User: Here are the two chains I want to understand, a domain of a DUF4242 domain-containing protein from Pseudomonadota and a 93-residue minibinder.
Target: MAIYRITRFTSSDMDKAMAKAEEAREEVSAVGAELIDLAADADGNGVVVAKYPDAATMEAATATAQKVFGQLVAEGLMDGDSISIWTGEVGVSM
Starting binder: MKERVRRLLEEFLRTDEPEIMVEAVKLFVQLSESDKQELRKILMKALQRYVRKHPKYPGVYEVLNLLKESFKGYDENALYIVQVIEGAVDAQN

This is the structural model for those sequences.
Amino acid sequence: MAIYRITRFTSSDMDKAMAKAEEAREEVSAVGAELIDLAADADGNGVVVAKYPDAATMEAATATAQKVFGQLVAEGLMDGDSISIWTGEVGVSM
Amino acid sequence: MKERVRRLLEEFLRTDEPEIMVEAVKLFVQLSESDKQELRKILMKALQRYVRKHPKYPGVYEVLNLLKESFKGYDENALYIVQVIEGAVDAQN
Repeated sequence: MAIYRITRFTSSDMDKAMAKAEEAREEVSAVGAELIDLAADADGNGVVVAKYPDAATMEAATATAQKVFGQLVAEGLMDGDSISIWTGEVGVSM
Repeated sequence: MKERVRRLLEEFLRTDEPEIMVEAVKLFVQLSESDKQELRKILMKALQRYVRKHPKYPGVYEVLNLLKESFKGYDENALYIVQVIEGAVDAQN
């Protein structure tokens, strides 16, 4: 059953955070997600929306996700203590 | 013991002395789950600062491992944050 992992975060330099995340495109594209988007508002709030075909694929992608987020945190581009995750199985698809 | 841990975390945030963070975490992991939840936010703020200021301090991975063990099976979001912060330390080492 398809599943989402949604990660909320804050950043003091969202433009650089997005540019740095773009550098990880090839590594991230290999994790088997159907969709990965990073979206942000003008107030430094961001969200990463990731959809996986099943929970096993999502679990296998966790290390790569944590590595990429860790690089952003290390460079001061993501506030690590702001991270909040939510997961949910798809019940209705339109 | 909750108040002692809170004071140590606050003292670490004022002083950036890494030994204080190690002491705070060693006591934090002994708290009840309700006391851990009450201190969760200040702990995470202190943790990120600790690894940013002291990524090569010898006690860094000890702190990370203690917190991972403490949250595993009890607070999965906190565990995730600690694992991301570990990735930040790995990126600097």
Where does the binder sit, and how firm is what we say about it?

Expert: Everything here about structure and binding comes from computation; none of it has been measured. In the starting model, helix 5 of the binder does most of the work. Its Y80, Q83, V84, A88 and Q92 lie against the target's helical residues Q66, F69, G70, V73 and A74, and Y80, I81 and V84 also reach I83 in a nearby loop. N77 hydrogen-bonds to the backbone of strand residue I85. From helix 3, Q48 covers D79 and G80 and hydrogen-bonds to the backbone of G80 and D81.

User: Take M44L/V84L first. What do the binder's M44 and V84 touch, and how does the variant fare?

Expert: M44, on helix 3, only grazes the target's D81, while V84, on helix 5, packs against Q66, F69 and I83. The double substitution is predicted to be strongly damaging, so the starting design remains the running best. The model no longer places the binder firmly enough to read contacts for either leucine. V84 is the more buried of the two, so extra bulk there may be the problem, but the pair can't be separated.

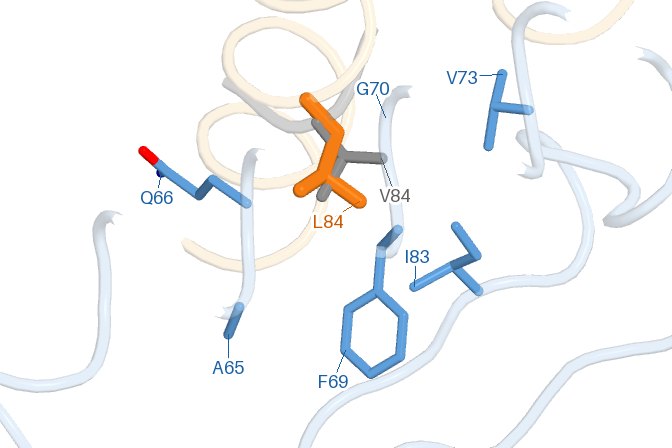
Close-up of V84L, with the old side chain in gray, the new one in orange and target residues A65, Q66, F69, G70, V73 and I83 in blue. The close-ups each come from a single predicted structure, whose polar contacts are dashed; the text goes by what most predictions agree on, which may be fewer bonds.

User: Next is I81V/A88L, again on the starting design. What happens on helix 5?

Expert: I81 packs on the target's I83, and the small A88 sits against G70, V73 and A74. This variant is predicted to be far worse than the running best, which stays put. V81 still meets I83, but L88 keeps only G70 and A74, and Q48 loses its hydrogen bond to the backbone of D81. Leucine may be too large for the space alanine fills, though I81V came with it.

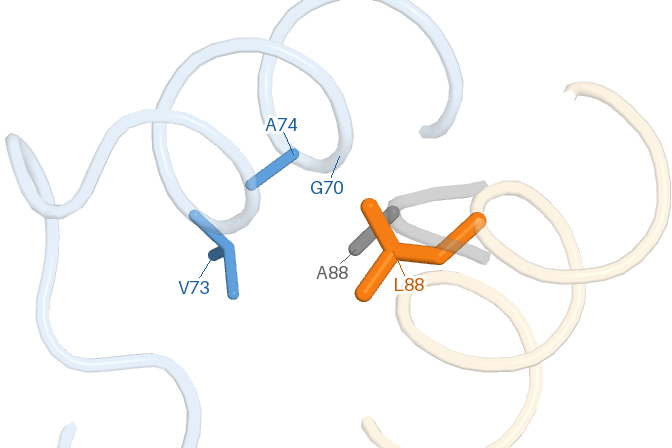
Close-up of A88L with target residues G70, V73 and A74.

User: And K45M/Y80A?

Expert: K45 lies at the edge, just brushing D81. Y80 is central, packing on the target's Q66, F69, I83 and I85. Together the substitutions are predicted to be severely harmful, and nothing is carried forward. M45 still brushes D81, whereas A80 reaches only I85. The likely reason is the loss of the large aromatic side chain, with the caveat that K45M is untested alone.

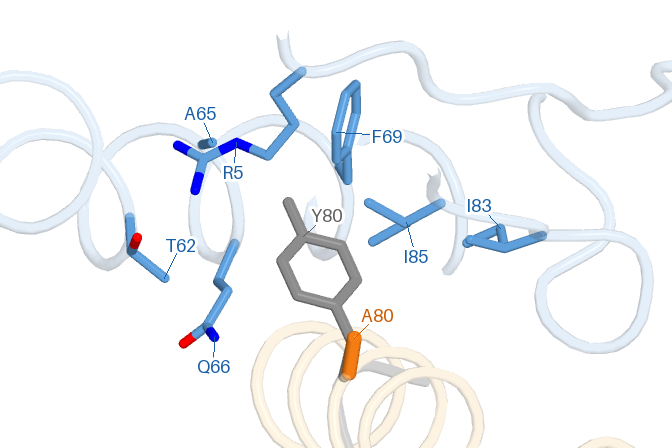
Close-up of Y80A with target residues R5, T62, A65, Q66, F69, I83 and I85.

User: What about A88I by itself?

Expert: That isolates position 88, where alanine touches G70, V73 and A74. A88I is predicted to be damaging, plainly though not drastically, and the starting design holds. I88 touches the same three residues, so the contacts don't account for the drop; crowding by the larger side chain is a reasonable inference. Q48 also shifts, gaining V73 and losing its bond to the backbone of D81.

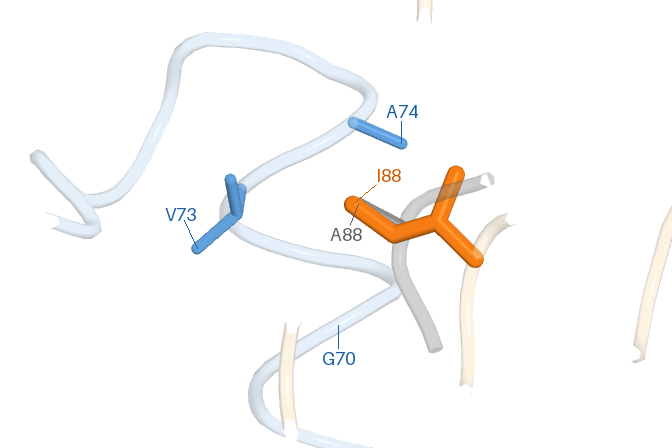
Close-up of A88I with target residues G70, V73 and A74.

User: Now Y80E/A88M, still on the starting design.

Expert: Both residues are in the core of the contact: Y80 on Q66, F69, I83 and I85, and A88 on G70, V73 and A74. The variant is predicted to be strongly harmful and is dropped. Neither new side chain is placed reliably, so there are no contacts to compare. Swapping an aromatic ring for a charge and enlarging the alanine could each contribute.

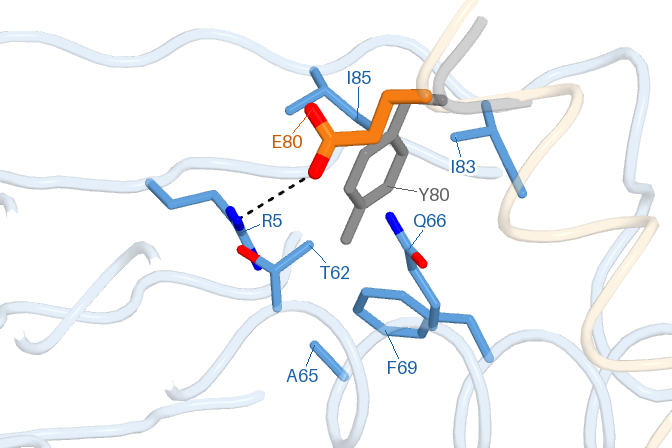
Close-up of Y80E with target residues R5, T62, A65, Q66, F69, I83 and I85.

User: Then Y80D/I81V. Does a shorter acid behave differently?

Expert: The starting contacts are the same: Y80 on Q66, F69, I83 and I85, I81 on I83. Here too the prediction is heavily damaging, and the running best is unchanged. D80 keeps only I85, V81 keeps I83, and Q83 no longer packs on Q66. Q48 picks up V73 and the backbone of M78, evidently without making up the difference. A small, charged side chain probably can't replace tyrosine's broad surface.

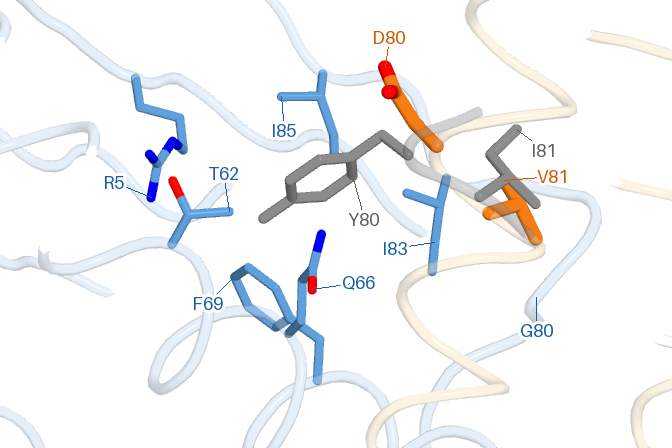
Close-up of Y80D/I81V with target residues R5, T62, Q66, F69, G80, I83 and I85.

User: On helix 3, what does Q48N do?

Expert: Q48 packs on D79 and G80 and hydrogen-bonds to the backbone of G80 and D81. Shortening it to asparagine is predicted to be helpful, and Q48N joins the running best. N48 packs on G80 and D81 and hydrogen-bonds to D81, while Y80 gains R5 and gives up I83. The shorter polar side chain may simply suit this spot better; since the substitution stands alone, the gain is its own.

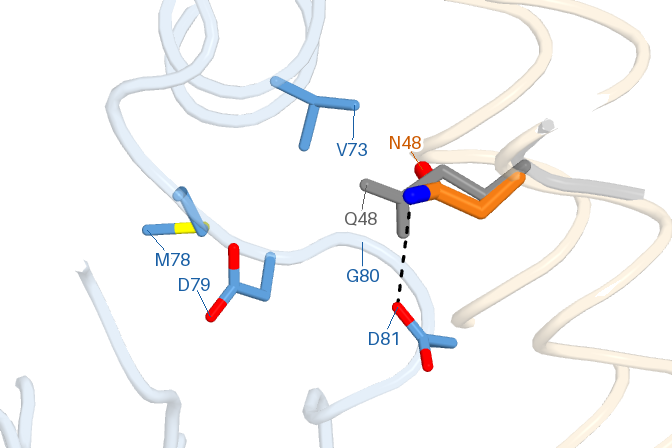
Close-up of Q48N with target residues V73, M78, D79, G80 and D81.

User: With N48 in place, consider Y80E/Q83H.

Expert: Y80 now packs on R5, T62, Q66 and I85, and Q83 both packs on and hydrogen-bonds to Q66. The variant is predicted to be harmful, so it isn't kept. E80 forms a salt bridge with the target's R5 and a hydrogen bond to Q66, yet loses T62; H83 keeps the packing on Q66 but not the bond. The new charge pairing apparently doesn't repay the lost aromatic surface, although Q83H may also matter.

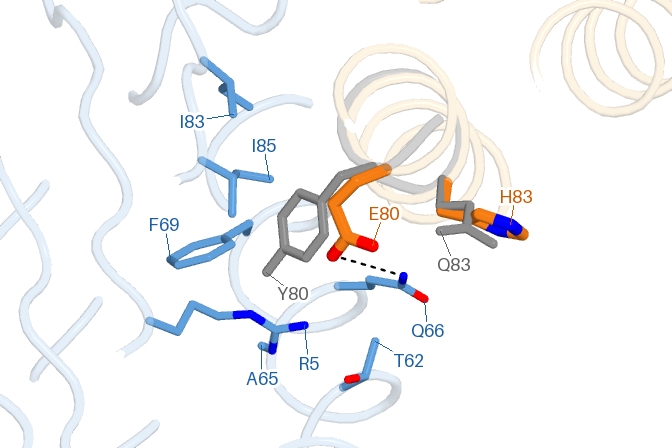
Close-up of Y80E with target residues R5, T62, A65, Q66, F69, I83 and I85.

User: How about R52E/A91L?

Expert: R52 on helix 3 just reaches V73 and G76, and A91 on helix 5 packs on Q71. The pair is predicted to be damaging, and the running best stands. E52 has no steady contact and L91 still touches only Q71, so the added bulk buys no new partner. N48 loses its bond to D81 and Q92 loses A74. Which substitution is to blame remains open.

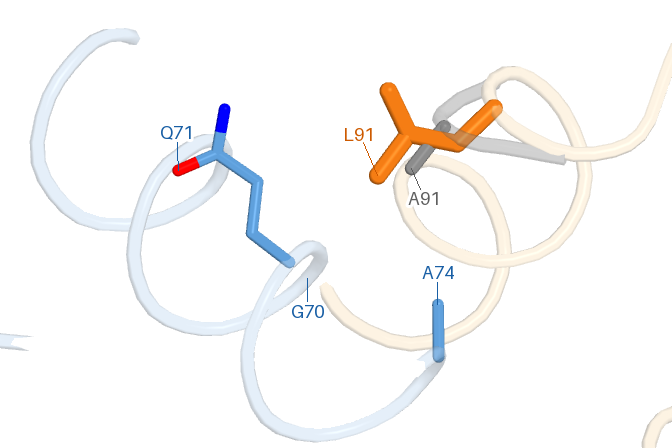
Close-up of A91L with target residues G70, Q71 and A74.

User: Next, Y74L/G87F.

Expert: Y74 is in a loop with no steady contact, and G87 on helix 5 only skims Q66 and G70. This variant is predicted to be advantageous, and both substitutions are carried forward. L74 still touches nothing, while F87 packs on Q66 and K67; R52 also gains a hydrogen bond to the backbone of V73. Filling a bare glycine position with an aromatic ring is the likelier source of the gain, but Y74L isn't ruled out.

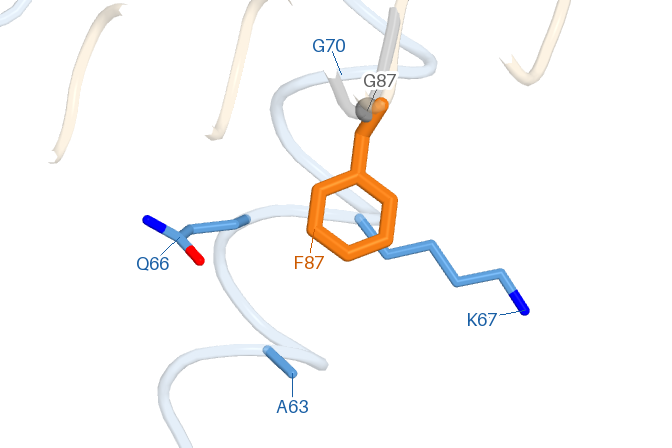
Close-up of G87F with target residues A63, Q66, K67 and G70.

User: And I42V/I81Q on that new running best?

Expert: I42 makes no steady contact, and I81 packs on the target's I83. The variant is predicted to be neutral, about level with the running best, so it isn't adopted. Q81 still packs on I83 and adds hydrogen bonds to the backbone of D81 and I83. A polar side chain seems acceptable here, perhaps because its new bonds offset the lost greasy surface.

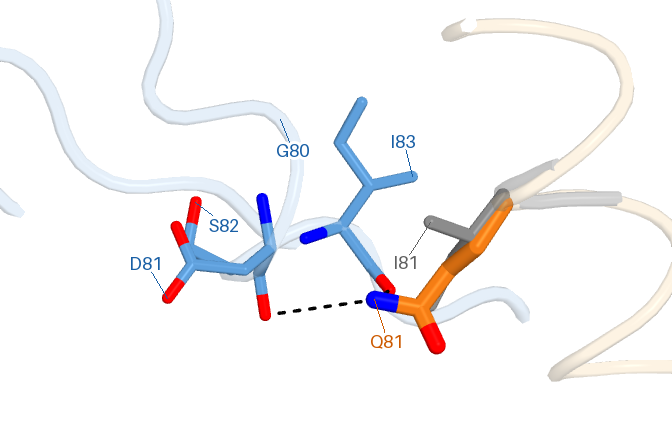
Close-up of I81Q with target residues G80, D81, S82 and I83.

User: Now two aromatics at once, A88F/Q92F.

Expert: A88 rests on G70, V73 and A74, and Q92 packs on A74. Together the phenylalanines are predicted to be extremely harmful, and the running best is kept. F88 loses V73, F92 finds no steady contact, and N48 loses its bond to D81. Too much bulk at position 88 is again a plausible cause, though Q92F could share it.

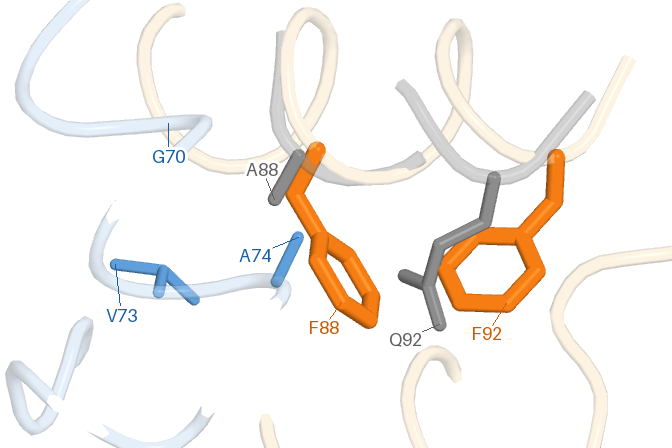
Close-up of A88F/Q92F with target residues G70, V73 and A74.

User: What about F12Y/I85F?

Expert: Neither F12, on helix 1, nor the binder's own I85, on helix 5, has a steady contact with the target. The pair is predicted to be beneficial, and both substitutions enter the running best. Y12 still touches nothing, but F85 packs on V73 and G80, and A91 regains Q71. N48 loses its bond to D81 and Y80 loses I83. The larger aromatic side chain at 85 probably helps by reaching the target, though F12Y came along with it.

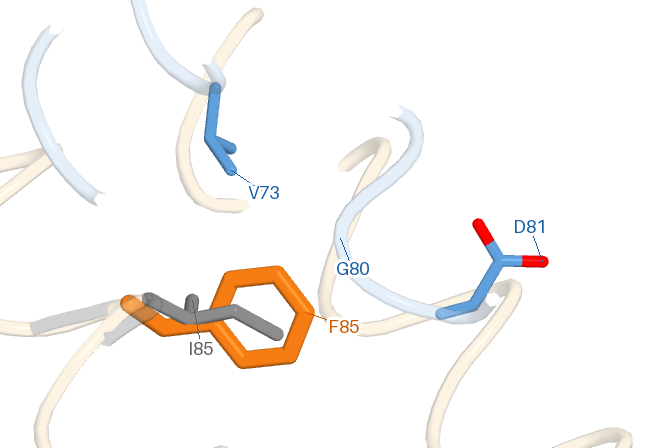
Close-up of I85F with target residues V73, G80 and D81.

User: Then Q83A alone?

Expert: Q83 now packs on the target's Q66 without hydrogen-bonding to it. Cutting it back to alanine is predicted to be tolerated, with no real change, and the running best keeps Q83. A83 only skims Q66, Y80 loses its own backbone hydrogen bond to Q66, and R52 gains G76. The side chain at 83 seems to contribute little.

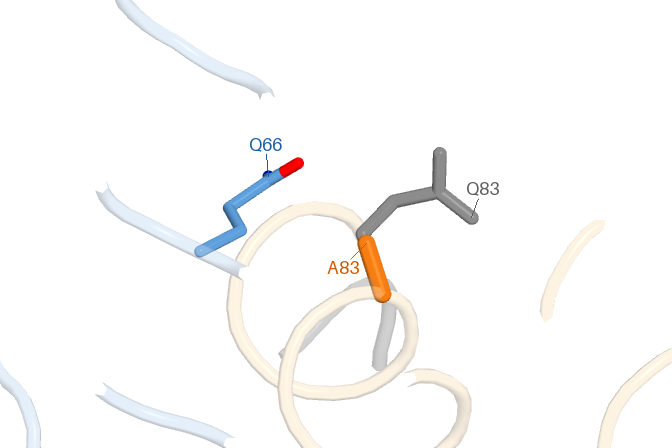
Close-up of Q83A with target residue Q66.

User: And F85I/F87I, which changes both phenylalanines?

Expert: F85 packs on V73 and G80, F87 on A63, Q66 and K67. Replacing both is predicted to be profoundly damaging, and neither substitution is kept. I85 has no steady contact; I87 holds Q66 and K67, swapping A63 for G70. A91 and Q92 also lose their contacts, even as N48 regains its bond to D81. Losing aromatic surface is the likely cause, but the two positions can't be ranked.

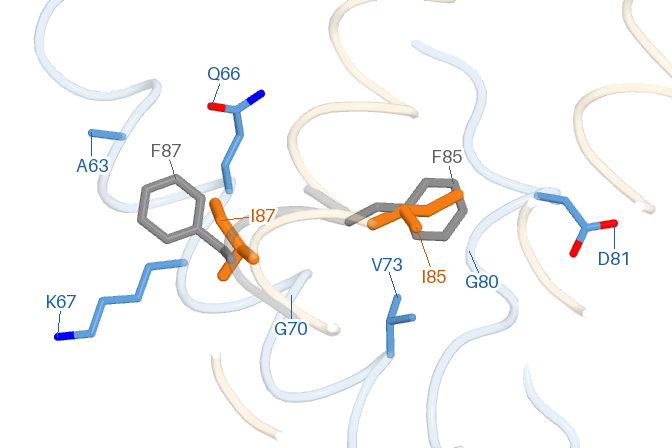
Close-up of F87I/F85I with target residues A63, Q66, K67, G70, V73, G80 and D81.

User: Finally, Q83T?

Expert: Q83 packs on Q66 in the running best. The threonine is predicted to be harmless, on a par with it, so Q83 stays. T83 still packs on Q66, which fits a position with loose demands on its side chain.

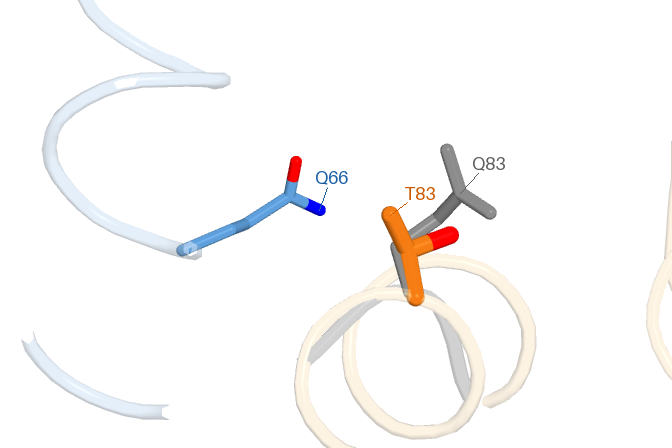
Close-up of Q83T with target residue Q66.

User: So which design comes out on top?

Expert: The one carrying F12Y, Q48N, Y74L, I85F and G87F, predicted to be far better than the starting design, with a confidently modelled interface.
Final binder: MKERVRRLLEEYLRTDEPEIMVEAVKLFVQLSESDKQELRKILMKALNRYVRKHPKYPGVYEVLNLLKESFKGLDENALYIVQVFEFAVDAQN

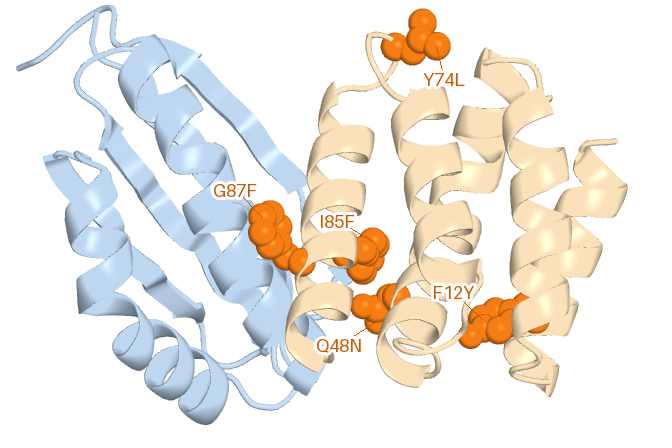
The whole final complex, target in pale blue and binder in pale orange, with side chains that differ from the start as orange spheres.

User: What does this target want from a binder?

Expert: The predictions favor a helix laid along the target's Q66, F69, G70, V73 and A74, with I83 and I85 alongside. Position 80 wants tyrosine: every variant with alanine, aspartate or glutamate there is predicted to be worse, even with a salt bridge to R5, though each carried a second substitution. Position 88 wants to stay small. Isoleucine alone is harmful, and leucine, methionine and phenylalanine all appear in harmful pairs.

Phenylalanine looks favorable at 85, against V73 and G80, and at 87, against A63, Q66 and K67, but both were only ever changed alongside something else. At 48, a short polar asparagine beside G80 and D81 is the clearest single gain. Keep valine at 84, with some doubt, since V84L was tested only with M44L.

Positions 81 and 83 are more forgiving: glutamine is tolerated at 81, alanine or threonine at 83. The main things to avoid are bulk at 88 and trading the aromatic ring at 80 for a charge. Contact lists alone can mislead, too: A88I keeps every contact alanine made and is still predicted to be worse.